The target is a nucleotidyltransferase: MPKDDLFYVGHMLDKAQETLSLVHEKTRQDYDRDTVLRLALTHLIQVIGEAARRVSPPFRERYPEIPWDAIAGMRNKIVHDYMDVDEDIVWDSVAHELPLLVEELKRIVPSENS

The starting nanobody was: EVQLVESGGGLVQPGGSLTLSCAASGFTFRVYDMAWYRQAPGKKRELVAYIDSGGSTDYMDSVKGRFTISRDNAKNSVYLQMNSLRAEDTAVYYCAKIPLIQNDPENLLFIYWGQGTLVTVSS

Co-folded model of the target and the binder:
Amino acid sequence: MPKDDLFYVGHMLDKAQETLSLVHEKTRQDYDRDTVLRLALTHLIQVIGEAARRVSPPFRERYPEIPWDAIAGMRNKIVHDYMDVDEDIVWDSVAHELPLLVEELKRIVPSENS
Amino acid sequence: EVQLVESGGGLVQPGGSLTLSCAASGFTFRVYDMAWYRQAPGKKRELVAYIDSGGSTDYMDSVKGRFTISRDNAKNSVYLQMNSLRAEDTAVYYCAKIPLIQNDPENLLFIYWGQGTLVTVSS
């Protein structure tokens, strides 16, 4: 295993969990009304995607159930050009799909007892 | 809450036709790729027909020319028109929501499934 793979996967998990905390008990209407939240979610999805892109191919082959290429490419789904963000894709990715990803990433990243 | 509710299954003679419907709710239907899968007893669940968010379609070879998938974004619905039915088409048919973070319908891990509707093709 390249020594940085668990670092990047841990970063994916950390940022995914941060994203979920920002939308905790929020609705789509709350998202629509909050420009800061909209920008934050778009940014955090891109950070998660960049971390996924840096995970090595051998690591990805060990965990083929994680859709590494689709996660890395999520920026292309949400930004048609630099000014055109698809808010439906941003919200639904966070609200309906990110919780599933977090649960899978937790199985990969070692947890420490506190 | 995400829900997919299939209907339209039943008993039909070989050569007959059925239309399956799937009513979707709890998510932004227009941005998702949707699909029909089927599972015969003792068999793996298999992709039958796929429709992307833009309306482009693809089919398994054995149903091409006989089955047509379509969607209506205004009604949050996806349909499967099945013509020239054969005994081999007997299965439970599942409507499926394909996750946005996945682009491979062969990876079933994050797919959201409906309850299924039974199609039986027999004389």
């Amino acid at each position: 295993m390249p020594k940085d793979d668990l670092f990047y996967v841990g970063h994916m998990l950390d940022k995914a969990q941060e994203t979920l905390s920002l939308v905790h008990e929020k609705t789509r209407q709350d998202y629509d009304r909050d420009t800061v939240l909209r920008l934050a979610l778009t940014h955090l999805i891109q950070v998660i995607g960049e971390a996924a892109r840096r995970v090595s191919p051998p690591f990805r082959e060990r965990y083929p159930e994680i859709p590494w290429d689709a996660i890395a490419g999520m920026r292309n789904k949400i930004v048609h050009d630099y000014m055109d963000v698809d808010e439906d894709i941003v919200w639904d990715s966070v609200a309906h799909e990110l919780p599933l990803l977090v649960e899978e990433l937790k199985r990969i990243v070692p947890s420490e007892n506190s | 809450e995400v829900q997919l509710v299939e209907s339209g299954g039943g008993l039909v003679q070989p050569g007959g036709s059925l239309t399956l419907s799937c009513a979707a709710s709890g998510f932004t239907f227009r941005v998702y790729d949707m699909a029909w899968y089927r599972q015969a007893p003792g068999k793996k669940r298999e992709l039958v027909a796929y429709i992307d968010s833009g309306g482009s379609t693809d089919y398994m070879d054995s149903v091409k020319g006989r089955f047509t998938i379509s969607r209506d974004n205004a009604k949050n619905s996806v349909y499967l028109q099945m013509n020239s039915l054969r005994a081999e088409d007997t299965a439970v048919y599942y409507c499926a929501k394909i996750p946005l973070i996945q682009n491979d319908p062969e990876n079933l891990l994050f797919i959201y499934w409906g309850q299924g509707t039974l199609v039986t093709v027999s004389s």

All structures and binding effects described here were computed, and none was measured.

The first design made the mutation Thr28→Arg in the binder's CDR1 (numbering runs sequentially along each chain), and the predicted effect on affinity was strongly detrimental. Threonine had rested against target Asp88 and hydrogen-bonded to Asp92 through both side chain and backbone. Arginine might seem a natural partner for those acids, but the variant could not be placed reliably on the target, so any structural explanation would be a guess. The starting sequence remained the reference, meaning the best design so far.

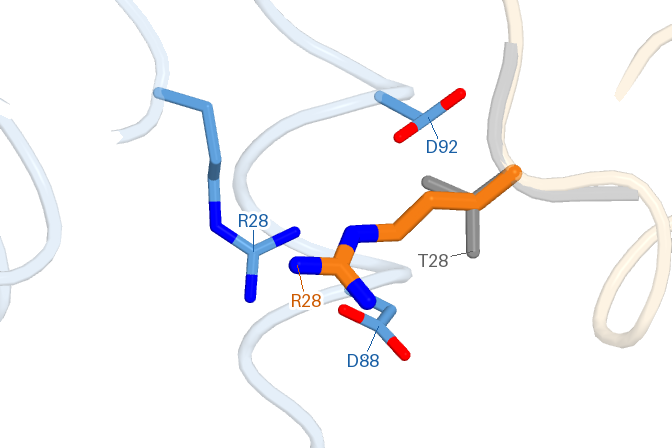
Thr28→Arg laid onto the earlier pose, with the old side chain gray, the new one orange, and the target's own Arg28, Asp88 and Asp92 blue. Each close-up shows one of several predicted models, with close polar atoms joined by dashes; the text goes by what most predictions agree on, which may be fewer bonds.

With Leu100→Ile in CDR3, computed affinity was about on par with the reference, and the mutation was not kept. Isoleucine preserved the backbone hydrogen bonds to target Lys77 and Glu97 and the packing against Ile89 and Glu97, while trading Asp92 for Met74. Binder Lys97 lost its salt bridge to target Glu97. An aliphatic side chain of the same size apparently did much the same job.

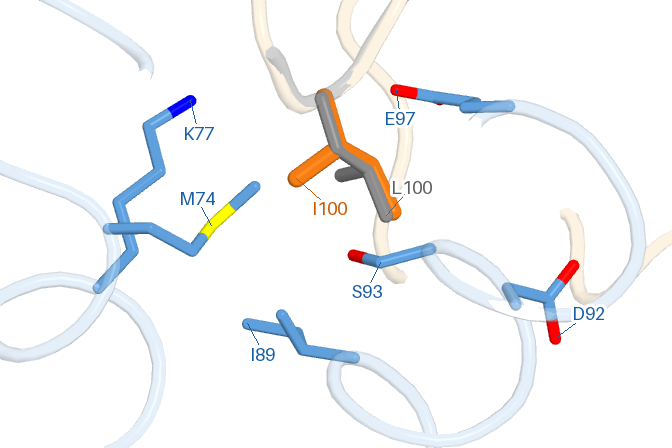
Leu100→Ile among target Met74, Lys77, Ile89, Asp92 and Glu97.

Given Phe110→Met in CDR3, the binder was expected to hold the target less strongly. The phenyl ring had lain against target Pro67, Leu100 and Glu104, whereas methionine reached only target Leu100. Binder Asn107 also lost its hydrogen bond to the backbone of target Glu65. A thin, flexible chain probably covered this patch less well than a ring, and the reference stood.

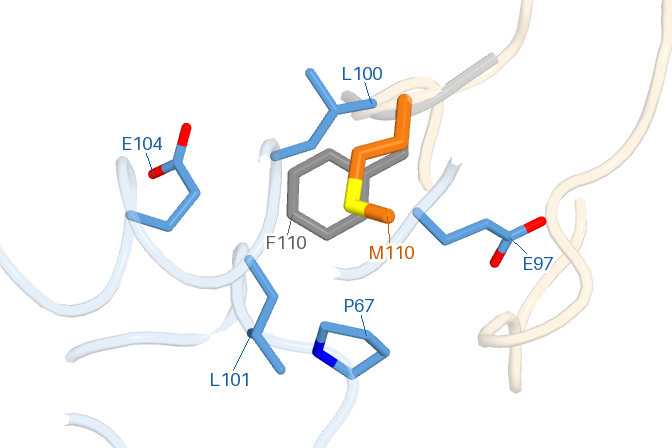
Phe110→Met beside target Pro67, Leu100 and Glu104.

The next design combined Gln102→Tyr with Phe110→Met, both in CDR3, and was predicted to bind more strongly than the reference. Glutamine had only grazed target Ala70 and Lys77. Tyrosine settled against target Pro67, Leu100, Leu101 and Glu104, hydrogen-bonding to Glu104 and the Leu101 backbone, while its own backbone bonded to Glu97. Met110 again touched only target Leu100. The binder shifted, bringing its Ile101 against target Ser93 and giving up the hydrogen bonds from Gly26 to target His96 and from Thr28 to target Asp92. Since Phe110→Met alone had hurt, the gain most likely came from the tyrosine. Both mutations were carried forward.

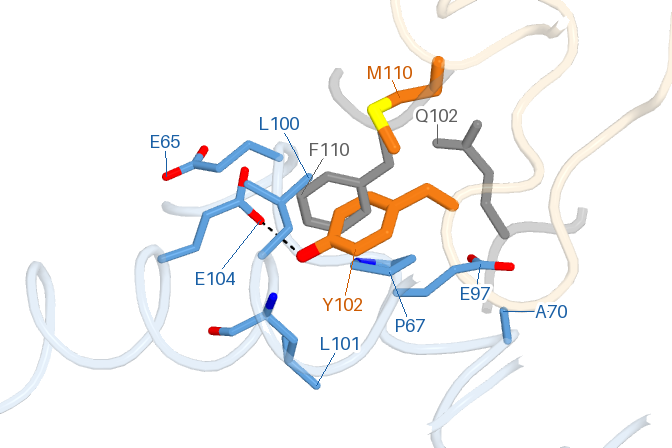
Gln102→Tyr and Phe110→Met with target Pro67, Glu97, Leu100, Leu101 and Glu104.

The modelled effect of Leu100→Tyr on this new reference was a large loss of affinity. The ring kept the contact with target Ile89 and the backbone bond to Glu97, but left Asp92 for Met74 and Lys77. Binder Ile101 picked up target Met74, while binder Arg30 lost its salt bridge to Asp86. Tyrosine may have been too bulky for the space leucine filled, and it was dropped.

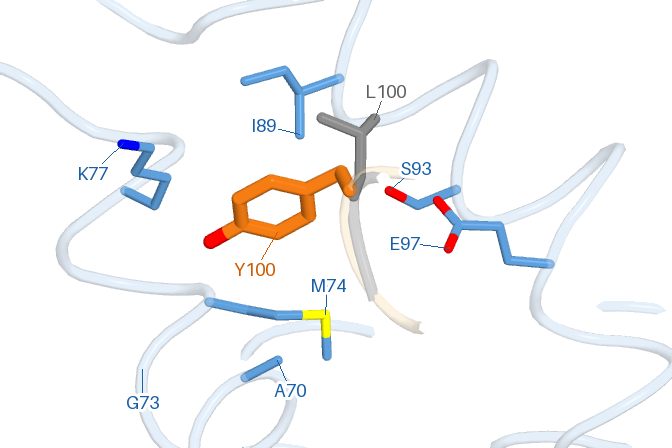
Leu100→Tyr near target Met74, Lys77, Ile89 and Glu97.

In silico, Tyr102→Phe improved affinity over the reference. Removing the hydroxyl cost the hydrogen bonds to target Glu104 and the Leu101 backbone, along with the packing on Glu104. The ring still sat against target Pro67, Leu100 and Leu101, and the backbone bond to Glu97 survived. A hydroxyl has to shed water to enter an interface, and on this greasy patch its hydrogen bonds may not have repaid that cost. Phe102 became part of the reference.

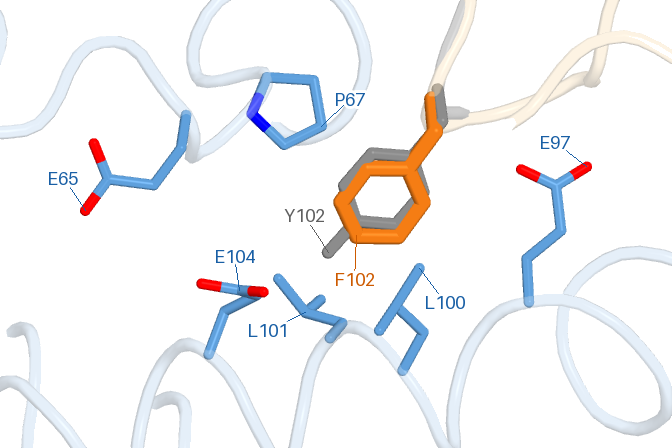
Tyr102→Phe alongside target Pro67, Glu97, Leu100, Leu101 and Glu104.

With Val31→Ile in CDR1, the binder was expected to bind more tightly. Valine had touched only target Ile89, and isoleucine kept that contact while also reaching Asp88 and Asp92. The extra carbon plausibly filled a gap against the target helix without sacrificing valine's β-branched shape. This design became the reference.

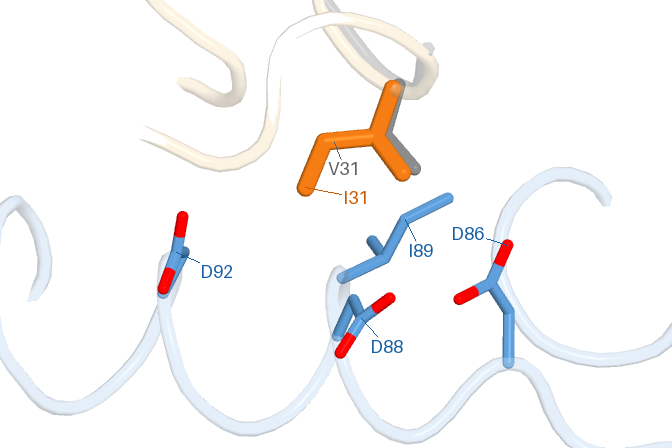
Val31→Ile facing target Asp86, Asp88, Ile89 and Asp92.

A design pairing Thr28→Val in CDR1 with Leu100→Tyr in CDR3 was predicted to bind far less strongly than the reference. Valine leaned on target Asp88 as threonine had, while tyrosine exchanged packing on Asp92 for Lys77. The pose moved, and binder Val2, Pro99 and Ile101 gained contacts with target His96, Glu97 and Lys77, respectively. However, Arg30 parted from target Asp86, Ile31 from target Asp92, and Phe102 from target Leu100. The earlier result made tyrosine the suspect, though this design could not separate the mutations. Neither was kept.

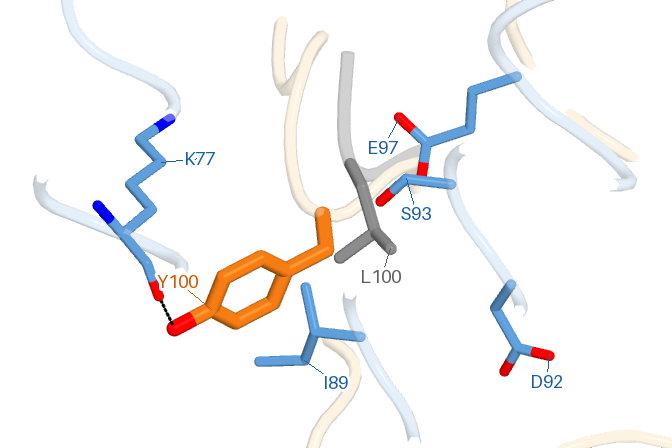
Leu100→Tyr from the paired design, with target Lys77, Ile89, Asp92 and Glu97.

For Leu100→Arg, the computed effect on affinity was severely detrimental. Leucine had packed against target Ile89 and Asp92, with its backbone bonded to Lys77 and Glu97. The arginine variant gave no trustworthy pose, so there were no new contacts to compare. A long, charged side chain presumably made a poor substitute for a compact nonpolar one, even with acids nearby, and leucine stayed.

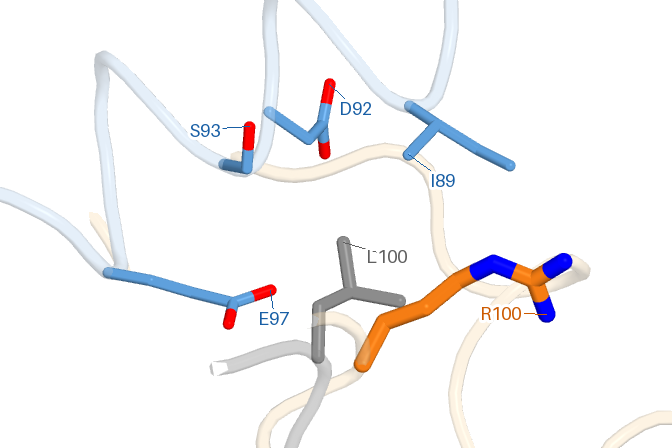
Leu100→Arg with target Ile89, Asp92, Ser93 and Glu97.

After Asn103→Gly in CDR3, modelled affinity fell far below that of the reference. Neither residue made much contact: asparagine skimmed target Ala70 and Lys77, and glycine Pro67 and Glu97. Yet the pose shifted. Binder Phe102 left target Pro67 and Leu100 and met Ile45, binder Ile101 swapped packing on Glu97 for Ile89, and binder Leu100 gained packing on Glu97. Glycine's backbone freedom may have loosened the loop that presents Phe102, and the mutation was discarded.

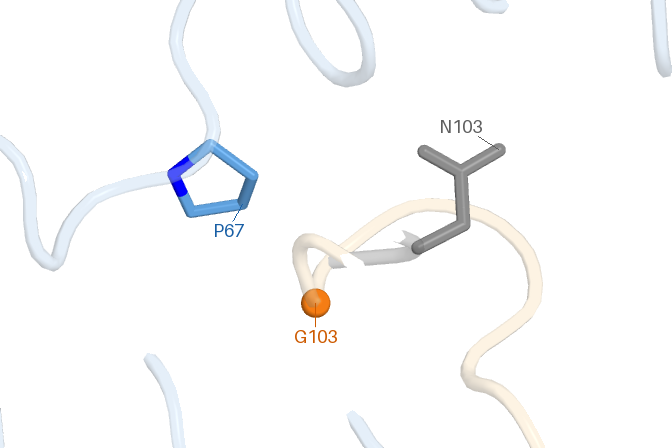
Asn103→Gly near target Pro67, with the old binder laid onto the new pose.

Carrying Phe102→Leu, the binder was expected to bind much more weakly. Leucine retained target Leu101 and the backbone bond to Glu97, but lost Pro67 and Leu100, lying instead against Ile71, Met74 and Glu97. Binder Asn107 gained a hydrogen bond to the target Glu65 backbone, and binder Thr28 came away from Asp88. Hydrophobicity alone seemed insufficient, since the patch around Pro67 had been spanned by the flat rings of tyrosine and phenylalanine. The reference kept Phe102.

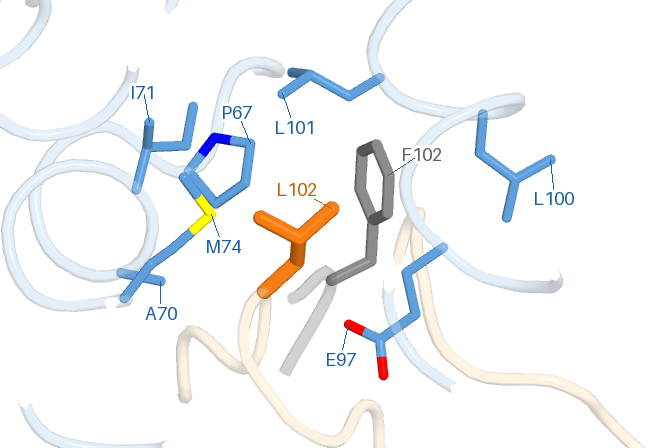
Phe102→Leu among target Pro67, Ile71, Met74, Glu97, Leu100 and Leu101.

Leu100→Tyr was then made alone on the reference containing Ile31 and Phe102, and this design was predicted to bind far less strongly. Tyrosine held on to target Ile89 and the backbone bond to Glu97, but lost Asp92 and the bond to Lys77. The pose shifted, with the same gains and losses elsewhere as in the paired design, including those at binder Arg30, Ile31 and Phe102. Tyrosine was therefore enough to cause that disruption without Thr28→Val, and the reference was unchanged.

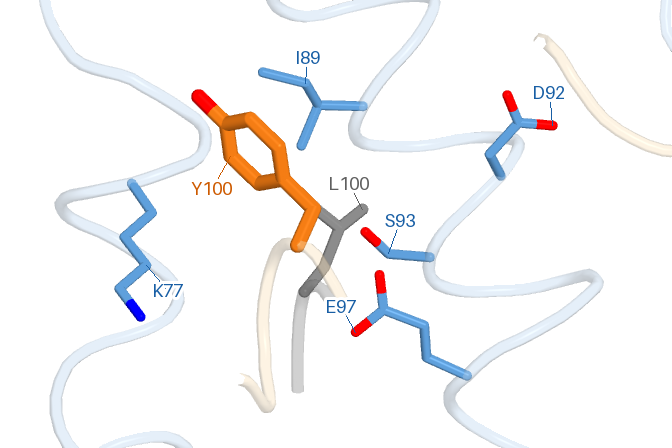
Leu100→Tyr as a single mutation, with target Lys77, Ile89, Asp92 and Glu97.

Together, Phe102→Gln and Leu109→Tyr in CDR3 had a strongly detrimental effect on predicted affinity. Glutamine gave up the packing on target Pro67, Leu100 and Leu101 and the backbone bond to Glu97, merely brushing Ala70 and Lys77. Tyr109 reached target Glu65, Pro67 and Glu104, where leucine had made no lasting contact. Binder Ile101 traded Ser93 for Pro67, and binder Leu100 added packing on Glu97. Losing the ring at 102 was the likelier cause, although neither mutation was isolated here. Both were dropped.

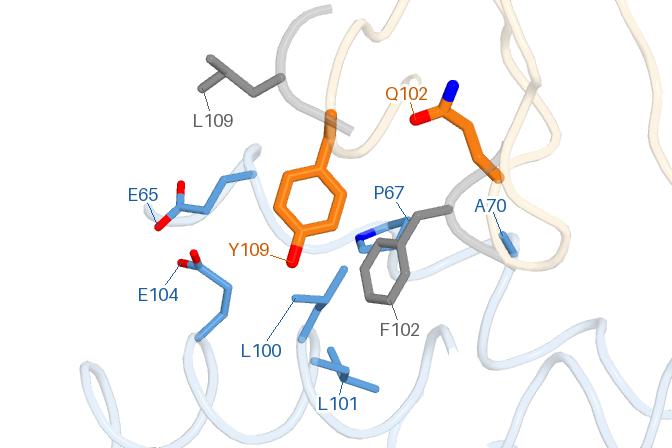
Phe102→Gln and Leu109→Tyr with target Glu65, Pro67, Leu100, Leu101 and Glu104, the old binder laid onto the new pose.

Computed affinity declined relative to the reference with Arg30→Asn in CDR1 plus Ile101→Tyr in CDR3. Arginine had formed salt bridges with target Asp86 and Asp88, and the shorter, neutral asparagine found no stable partner. Tyr101 kept isoleucine's contacts with target Met74, Ser93 and Glu97 and added Ala70 and Ile71, while binder Leu100 gained Ser93. The lost charge pairing may have outweighed the extra packing, but the tyrosine could also have contributed. Neither mutation was carried forward.

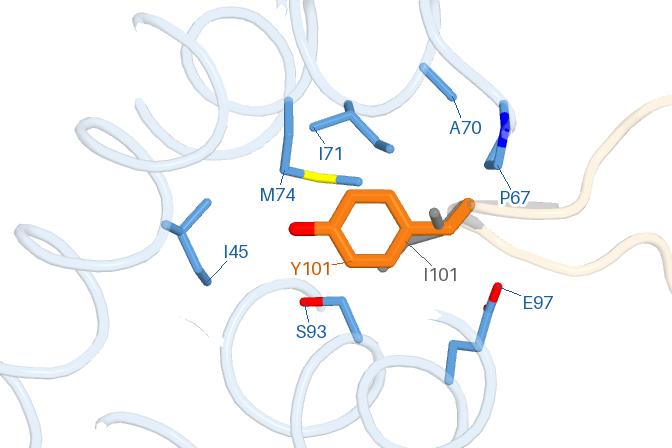
Ile101→Tyr beside target Ala70, Ile71, Met74, Ser93 and Glu97.

With Ile31→Leu, the binder was expected to grip the target far less tightly. Leucine touched only target Ile89, letting go of Asp88 and Asp92. In CDR3, binder Leu100 also lost target Asp92, and Ile101 lost Ser93. Because these side chains are isomers, shape was the probable cause: valine and isoleucine branch next to the backbone, whereas leucine branches a carbon further out. Ile31 stayed.

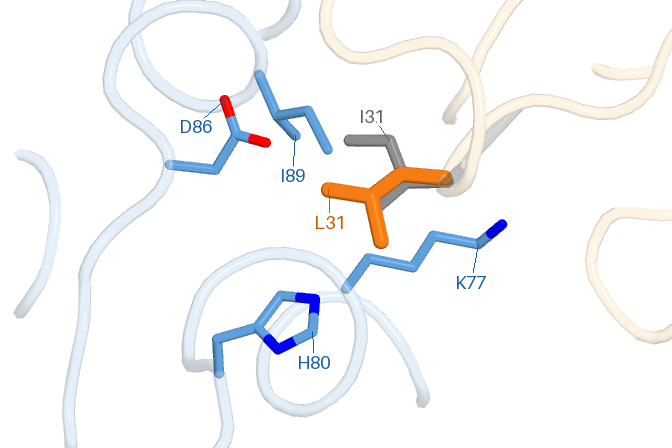
Ile31→Leu near target Lys77, His80, Asp86 and Ile89, with the old binder laid onto the new pose.

The Leu100→Phe design was predicted to bind much less strongly than the reference and was not adopted. The ring lay against target Ile89, Asp92 and Ser93, and the backbone bond to Glu97 remained, but the one to Lys77 disappeared. Those modest changes did not fully explain so large a drop. Together with the tyrosine results, they suggested that aromatic bulk was unwelcome here, with or without a hydroxyl.

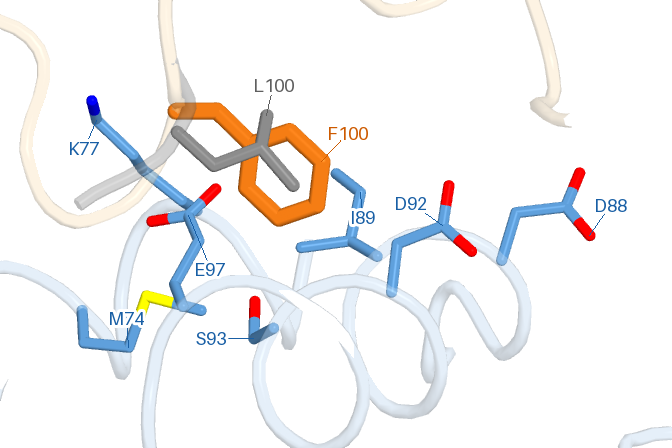
Leu100→Phe among target Lys77, Ile89, Asp92, Ser93 and Glu97.

The best design overall carried Val31→Ile, Gln102→Phe (by way of tyrosine) and Phe110→Met. It had a confidently modelled interface and was predicted to bind far better than the starting nanobody.

Its sequence was: EVQLVESGGGLVQPGGSLTLSCAASGFTFRIYDMAWYRQAPGKKRELVAYIDSGGSTDYMDSVKGRFTISRDNAKNSVYLQMNSLRAEDTAVYYCAKIPLIFNDPENLLMIYWGQGTLVTVSS

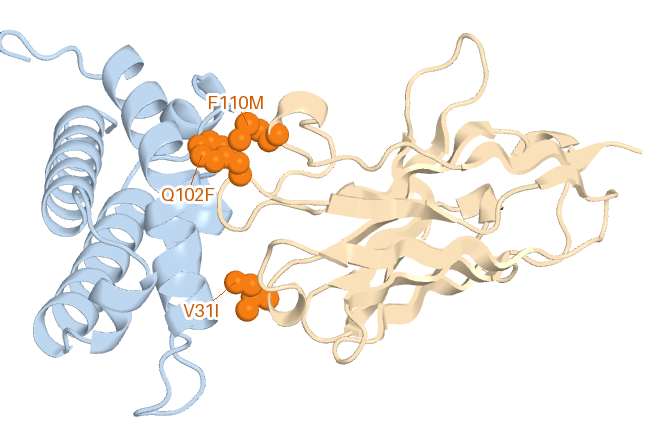
The whole final complex, with the target pale blue, the binder pale orange and the side chains that differ from the start as orange spheres.

The predictions favored a binder whose CDR3 residues 100 to 102 hydrogen-bonded through their backbone to target Glu97, each with a suitably shaped nonpolar side chain. Position 102 wanted an aromatic ring against target Pro67, Leu100 and Leu101, with phenylalanine ahead of tyrosine. Binder position 100 wanted leucine against target Ile89, with isoleucine about equal in the starting design. Binder Ile101 covered target Met74 and Ser93, though it was never varied alone. Met110 touched target Leu100, but it came along with a helpful mutation and had been unfavorable by itself.

In CDR1, the favored arrangement put Ile31 against target Asp88, Ile89 and Asp92, flanked by Thr28 on Asp88, Tyr32 hydrogen-bonded to Asp92, and a positive Arg30 paired with Asp86 and Asp88. On the binder, the predictions argued against arginine at 28 or 100, aromatics at 100, leucine at 31 or 102, glutamine at 102 and glycine at 103.